The target is a DB domain-containing protein (a domain of unknown function) from Rhabditida: MKCCKERNVDVKCESRCNFDILSRRVLMAMFIGSDPCPQNHGRDLMLCAAQKLDHTACCKLKGVSRTAAGEKCLGFCRMTVDNRFQIDLSMLPCWAVLNDIKDCFKEEIILKVS

The starting nanobody, numbered sequentially along its chain: QVQLVESGGGSVQAGGSLRLSCAASGVTSSLDYMGWFRQAPGKQREFVAAIKLGDGTLYYADSVKGRFTITRDNAKNTMYLQMDSLKPEDTAVYYCNASRVQRYGFPRFYWGQGTQVTVSS

Computed backbone of the complex, before any changes:
Amino acid sequence: MKCCKERNVDVKCESRCNFDILSRRVLMAMFIGSDPCPQNHGRDLMLCAAQKLDHTACCKLKGVSRTAAGEKCLGFCRMTVDNRFQIDLSMLPCWAVLNDIKDCFKEEIILKVS
Amino acid sequence: QVQLVESGGGSVQAGGSLRLSCAASGVTSSLDYMGWFRQAPGKQREFVAAIKLGDGTLYYADSVKGRFTITRDNAKNTMYLQMDSLKPEDTAVYYCNASRVQRYGFPRFYWGQGTQVTVSS
């Protein structure tokens, strides 16, 4: 939540800042523009969910590149403030590995708290 | 500021063919992809096929590979979807779409109004 407020996401996107409740269905709706949250906030939400960190090592171990989009899916794992990763339609297959990516974000949170 | 108009939908028996068209107008020079999605009753809209406009790369959903062919007439800003070997599970509203990559967001998607395709067994 703090990250989303710092990035001034639209109020319609604030509930999407709770990464644990984001389903593949909701993310697809956000991606294709059928969700109330404007599409231009998509990267901000993913960057905040990743805690602005690079999770690529964890994502590789979980096999995130196994989809038809290949290594493009690792871009979602490397959501740092200096990363210029741009999301496009060719990355739709990455939604199939969304839970693996989310698990990598959670593993970093657990390590920081310990 | 991009308008998309579909045509060519209709009813056909299983194994038949249909050809969908999509005409694009407005500010089209910044578009990165054009393609087709579909939505069956009670289901979420799903990807069918797309063309990356910069280099012509083609993308197909696994469920339509080998049966559907997407093409584009650059001179007319018109895209086509040739649908062969149609199955009842292809029944849906088909939406033409276009998208533009954004610096900090999901792609900006533009949608047509949809055209119904019905495949009878």

All structures and binding outcomes here are computational predictions, and none has been measured.

## Variant 1: Y104F and G105F

Together, the CDR3 mutations Y104F and G105F were predicted to stabilize the complex. G105 had only grazed the target, whereas F105 packed against its G42, R43, M46, M79, F85 and I87 and made a backbone hydrogen bond with I87. Position 104 traded a backbone hydrogen bond with target R43 for packing on N40. Filling the largely hydrophobic patch beside 105 probably helped, though neither mutation was tested alone. This became the baseline.

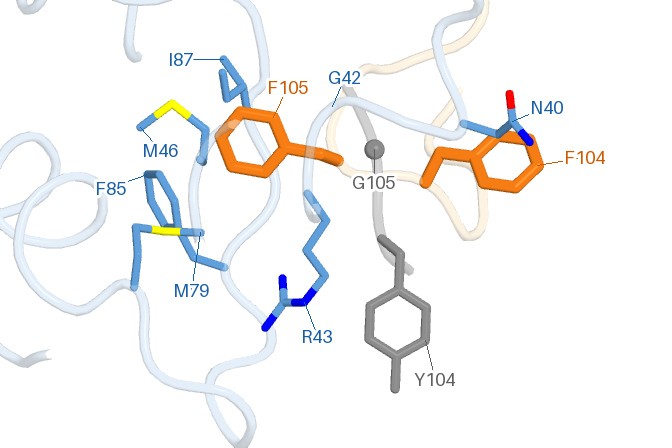
Y104F and G105F near target N40, R43, M46, M79, F85 and I87, with old side chains gray, new ones orange and target residues blue. Only one of the repeated predictions is pictured each time, with dashes for its possible hydrogen bonds; the text follows the consensus of the predictions, so the two can differ.

## Variant 2: P107L and F109Y

Modeling suggested that with P107L and F109Y, both in CDR3, the binder lost much of its affinity. P107 had rested on target F31, its backbone hydrogen-bonded to Q39, while F109 lay against F31, I32 and L89. No reliable pose emerged. Losing proline's rigidity or bringing a hydroxyl onto a greasy surface could be responsible.

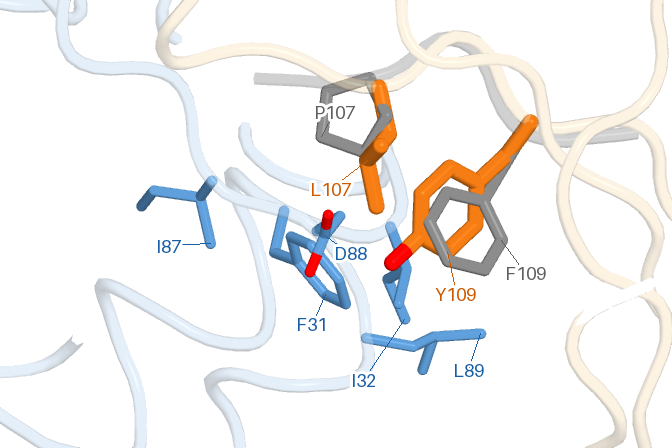
P107L and F109Y laid onto the baseline pose, near target F31, I32 and L89.

## Variant 3: F104L and F105E

With F104L and F105E in place, predicted engagement was far worse than the baseline's. The binder could not be placed with confidence. Glutamate put a charge where a ring had met the target's methionines and F85, a plausible cost, though shrinking the side chain beside target N40 may also have mattered.

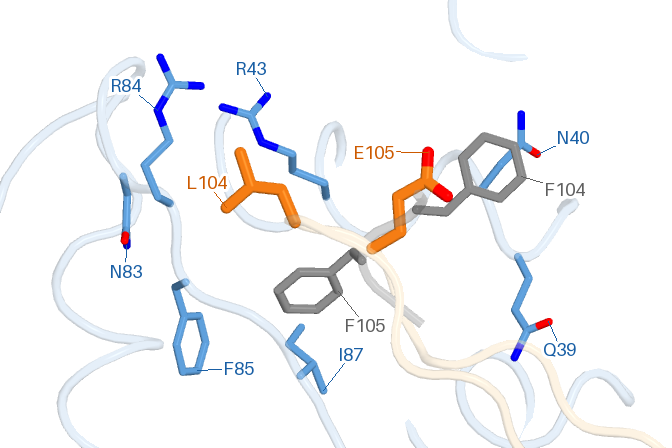
F104L and F105E near target N40, R43, F85 and I87.

## Variant 4: Y33W and P107L

Combining Y33W in CDR1 with P107L seemed to hurt modeled binding badly. Y33 had packed on target D88 and L89, where tryptophan may be too bulky, and the proline beside target F31 was gone again. Without a dependable pose, both explanations remained guesses.

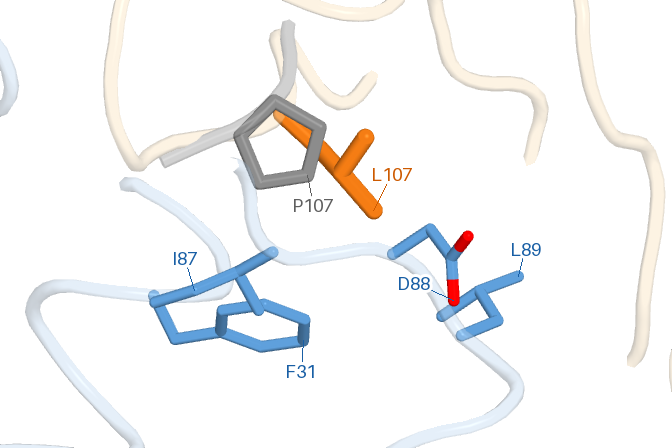
P107L near target F31, I87, D88 and L89.

## Variant 5: A50G and F109Y

With A50G in CDR2 and F109Y, the computed interaction was far weaker than the baseline's. The pose was uncertain. A50 had only brushed target L89, so suspicion fell on the new hydroxyl at 109, although glycine could also have loosened the binder's own structure.

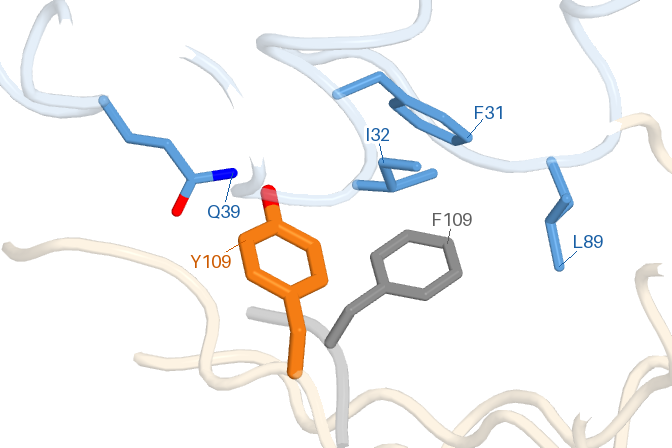
F109Y laid onto the baseline pose, near target F31, I32, Q39 and L89.

## Variant 6: Y33R and F109Y

Y33R with F109Y appeared very damaging to predicted binding. Arginine might in principle pair with target D88, but it gave up the ring that had covered L89, while tyrosine made the neighboring hydrophobic contact more polar. No convincing pose was found.

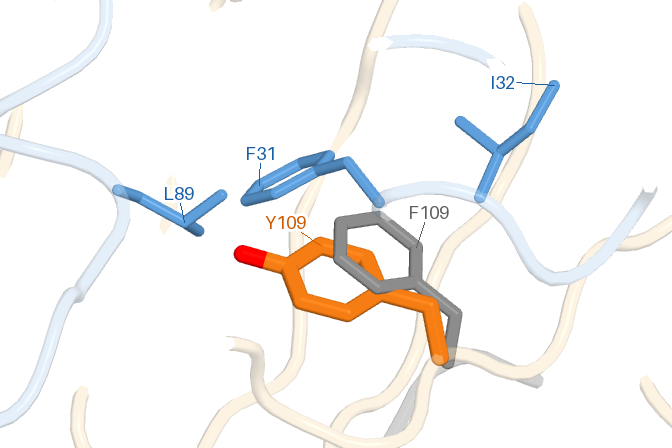
F109Y near target F31, I32 and L89.

## Variant 7: V101G and F105G

The CDR3 mutations V101G and F105G were predicted to destabilize the complex severely. Position 101 lost its faint contact with target Q86. G105 made backbone hydrogen bonds with target F85 and I87, but the ring's broad packing vanished, and binder R103 came near the like-charged target R84. Backbone bonding apparently could not make up for these changes.

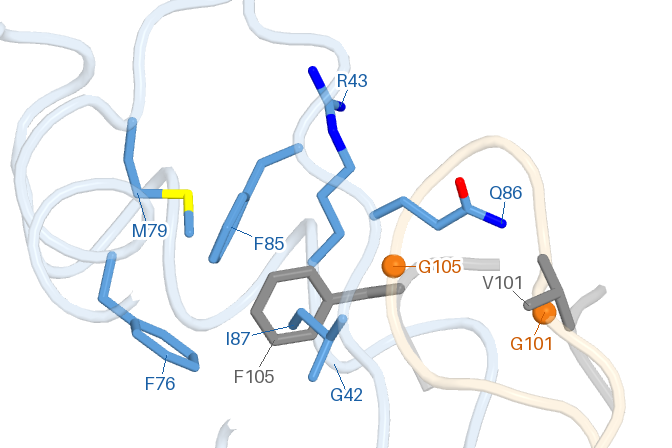
V101G and F105G near target R43, M79, F85, Q86 and I87.

## Variant 8: Y33R and Y59F

Modeling suggested that with Y33R and the CDR2 mutation Y59F, affinity fell sharply. Y59 had packed on target S90, and phenylalanine removed only its hydroxyl. Replacing the ring beside target L89 with a charge was the more drastic change, but no trustworthy pose was available to separate their effects.

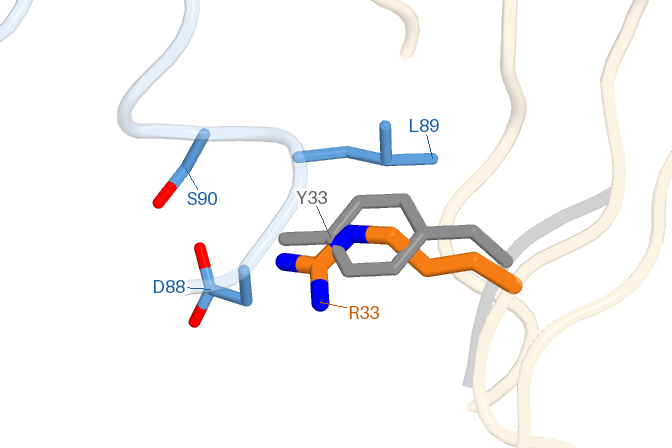
Y33R near target D88, L89 and S90.

## Variant 9: Y33F and F105D

With Y33F and F105D in place, the target was engaged far less well in the model. F33 kept the packing on target D88 and L89 and added S90. D105, however, left the hydrophobic patch and hydrogen-bonded to the target backbone at N40, H41 and G42. Those polar contacts were probably a poor exchange for a buried ring.

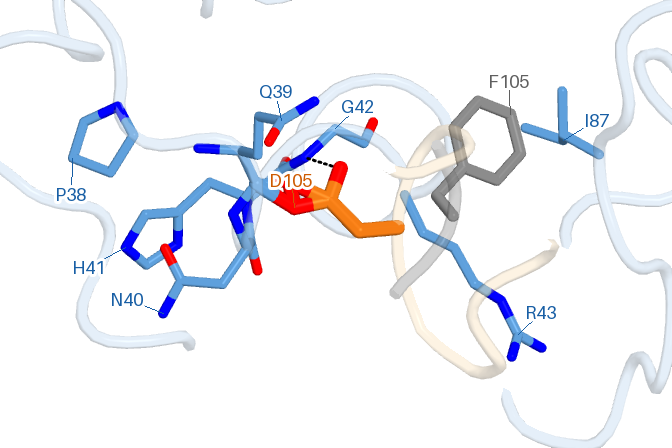
F105D near target N40, H41, G42 and R43.

## Variant 10: F104Y and P107I

F104Y with P107I seemed to hurt predicted binding greatly. The model settled on no credible pose. Tyrosine at 104 had been compatible with a docked starting design, which pointed tentatively to the branched isoleucine disturbing the loop beside target F31 and Q39.

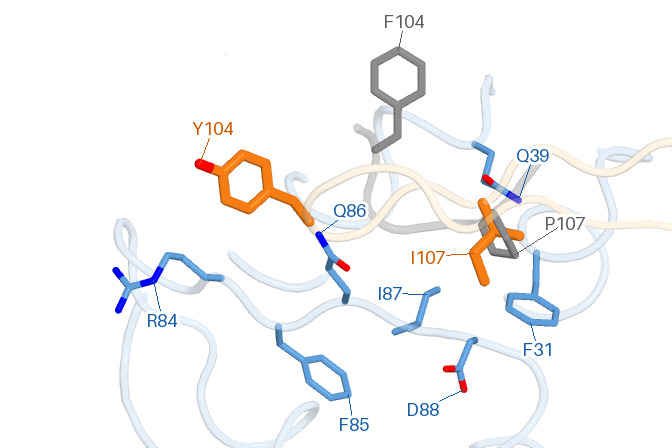
F104Y and P107I near target F31, Q39, Q86 and I87.

## Variant 11: Y59L and F106V

In the Y59L and F106V variant, binding was computed to be far weaker than in the baseline. The CDR3 ring of F106 had reached target L27, M30, F31, Q39, G42 and I87, a surface valine is probably too short to span. The ring beside target S90 was also removed, and the resulting pose was unreliable.

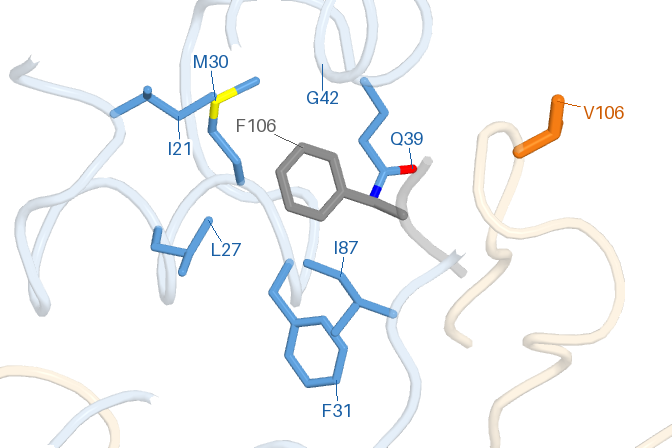
F106V laid onto the baseline pose, near target L27, M30, F31 and I87.

## Variant 12: F105Y and F109T

F105Y with F109T looked very harmful to modeled binding. Y105 packed only on target R43, suggesting that the hydrophobic patch does not welcome a hydroxyl. The small T109 just skimmed target F31 and I32 and no longer reached L89. Binder framework residue Q44 also lost its backbone hydrogen bond to target R25 and its packing on M28.

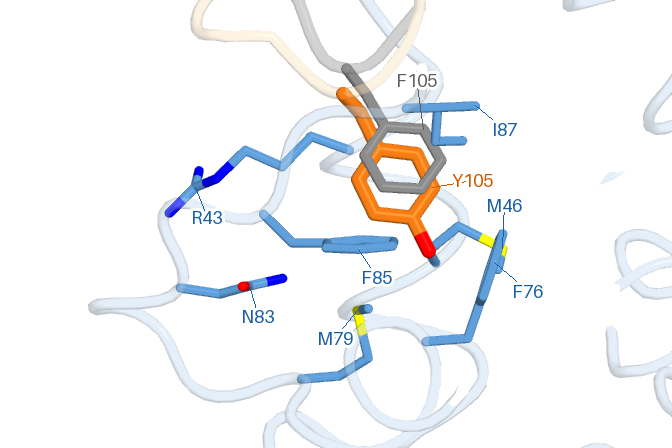
F105Y near target R43, M46, M79, F85 and I87.

## Variant 13: Y33R and F106M

Y33R and F106M were predicted to destabilize the complex greatly. Methionine is hydrophobic but flexible, and may not reproduce a flat ring's fit against target M30 and F31. With arginine again at 33 and the docking uncertain, its own effect stayed unknown.

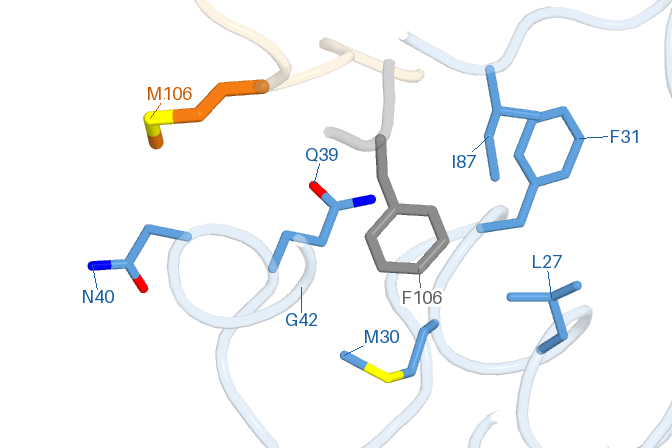
F106M laid onto the baseline pose, near target L27, M30, F31 and I87.

## Variant 14: Y33F and F104S

Modeling suggested that with Y33F and F104S, the binder gained affinity. F33 still packed on target D88 and L89, while S104 gave up N40 and only grazed R43 and Q86. Binder V101 regained packing on target D88, and the R103 backbone bonded to target R43, but hydrogen bonds from Q102 to target Q39 and from W111 to target I32 disappeared. These trades do not clearly explain the gain, though serine may have let the loop settle differently. This became the baseline.

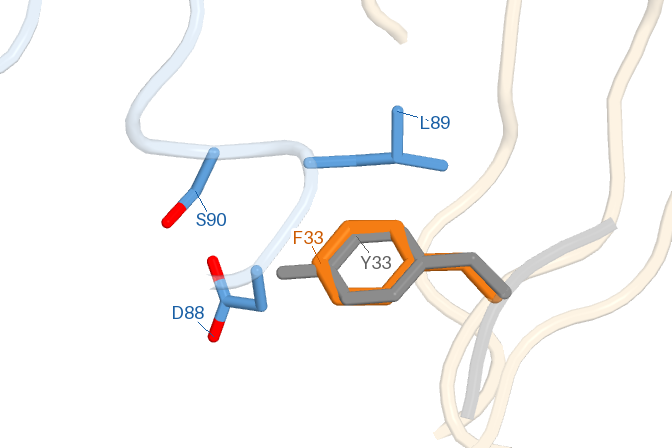
Y33F near target D88, L89 and S90.

## Variant 15: Y59W and Q102V

With Y59W and the CDR3 mutation Q102V, predicted engagement was worse than the baseline's. W59 still packed on target S90, and V102 kept the backbone hydrogen bond to target Q86. The losses came elsewhere: binder F47 left target L89, F109 left I32, and P107 lost its bond to Q39. A small shift of the binder may account for this.

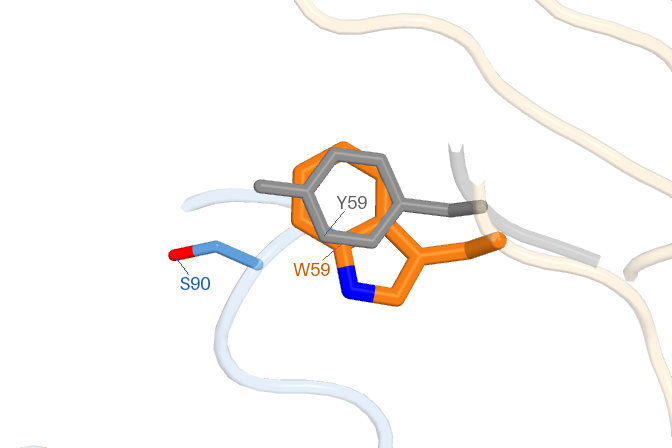
Y59W beside target S90.

## Variant 16: A50G and Y59N

A50G with Y59N seemed to hurt computed binding severely. Both shortened CDR2 side chains, perhaps leaving target L89 and S90 less covered, but no pose was firm enough to confirm it.

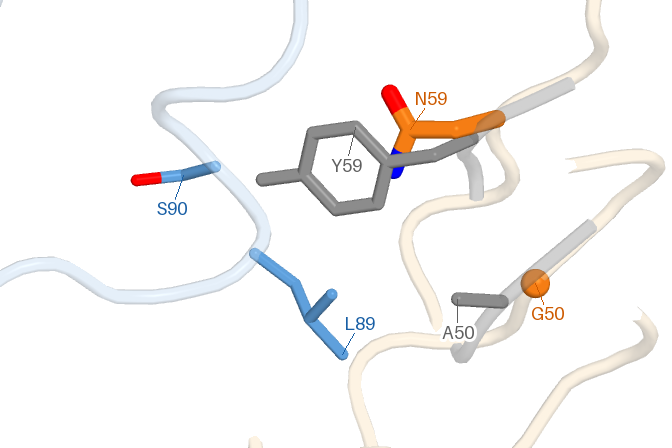
A50G and Y59N near target L89 and S90.

## What the predictions favor

The best design was variant 14, which carried Y33F, Y104S and G105F and was predicted to bind far better than the start: QVQLVESGGGSVQAGGSLRLSCAASGVTSSLDFMGWFRQAPGKQREFVAAIKLGDGTLYYADSVKGRFTITRDNAKNTMYLQMDSLKPEDTAVYYCNASRVQRSFFPRFYWGQGTQVTVSS

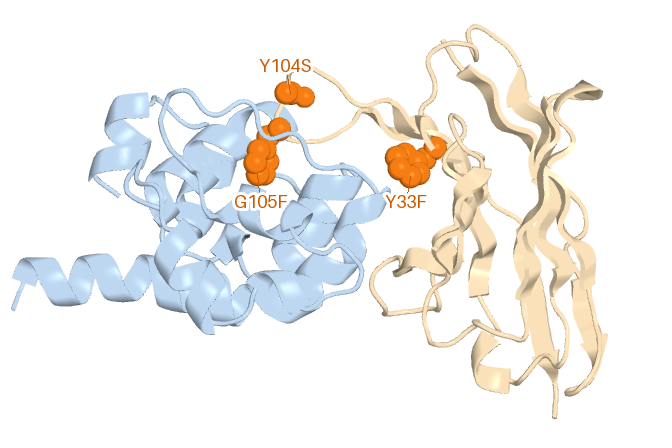
The final complex, with the target pale blue, the binder pale orange and side chains that differ from the start as orange spheres.

The predictions favor a hydrophobic, aromatic CDR3: phenylalanine at 105 against target M46, M79, F85 and I87, at 106 against L27, M30 and F31, and at 109 against F31, I32 and L89. Proline fits at 107, while 104 needs no large side chain. Binder F33, F37 and F47 surround target L89, and Y59 rests on S90. From the framework, R45 and W111 cover target I32, and Q44 bonds to the backbone of R25.

Mutations always came in pairs, so individual preferences are inferences. Within that limit, the models argue against charge at 33 or 105, hydroxyls at 105 or 109, smaller side chains at 105, 106 or 109, and replacing P107 or Y59.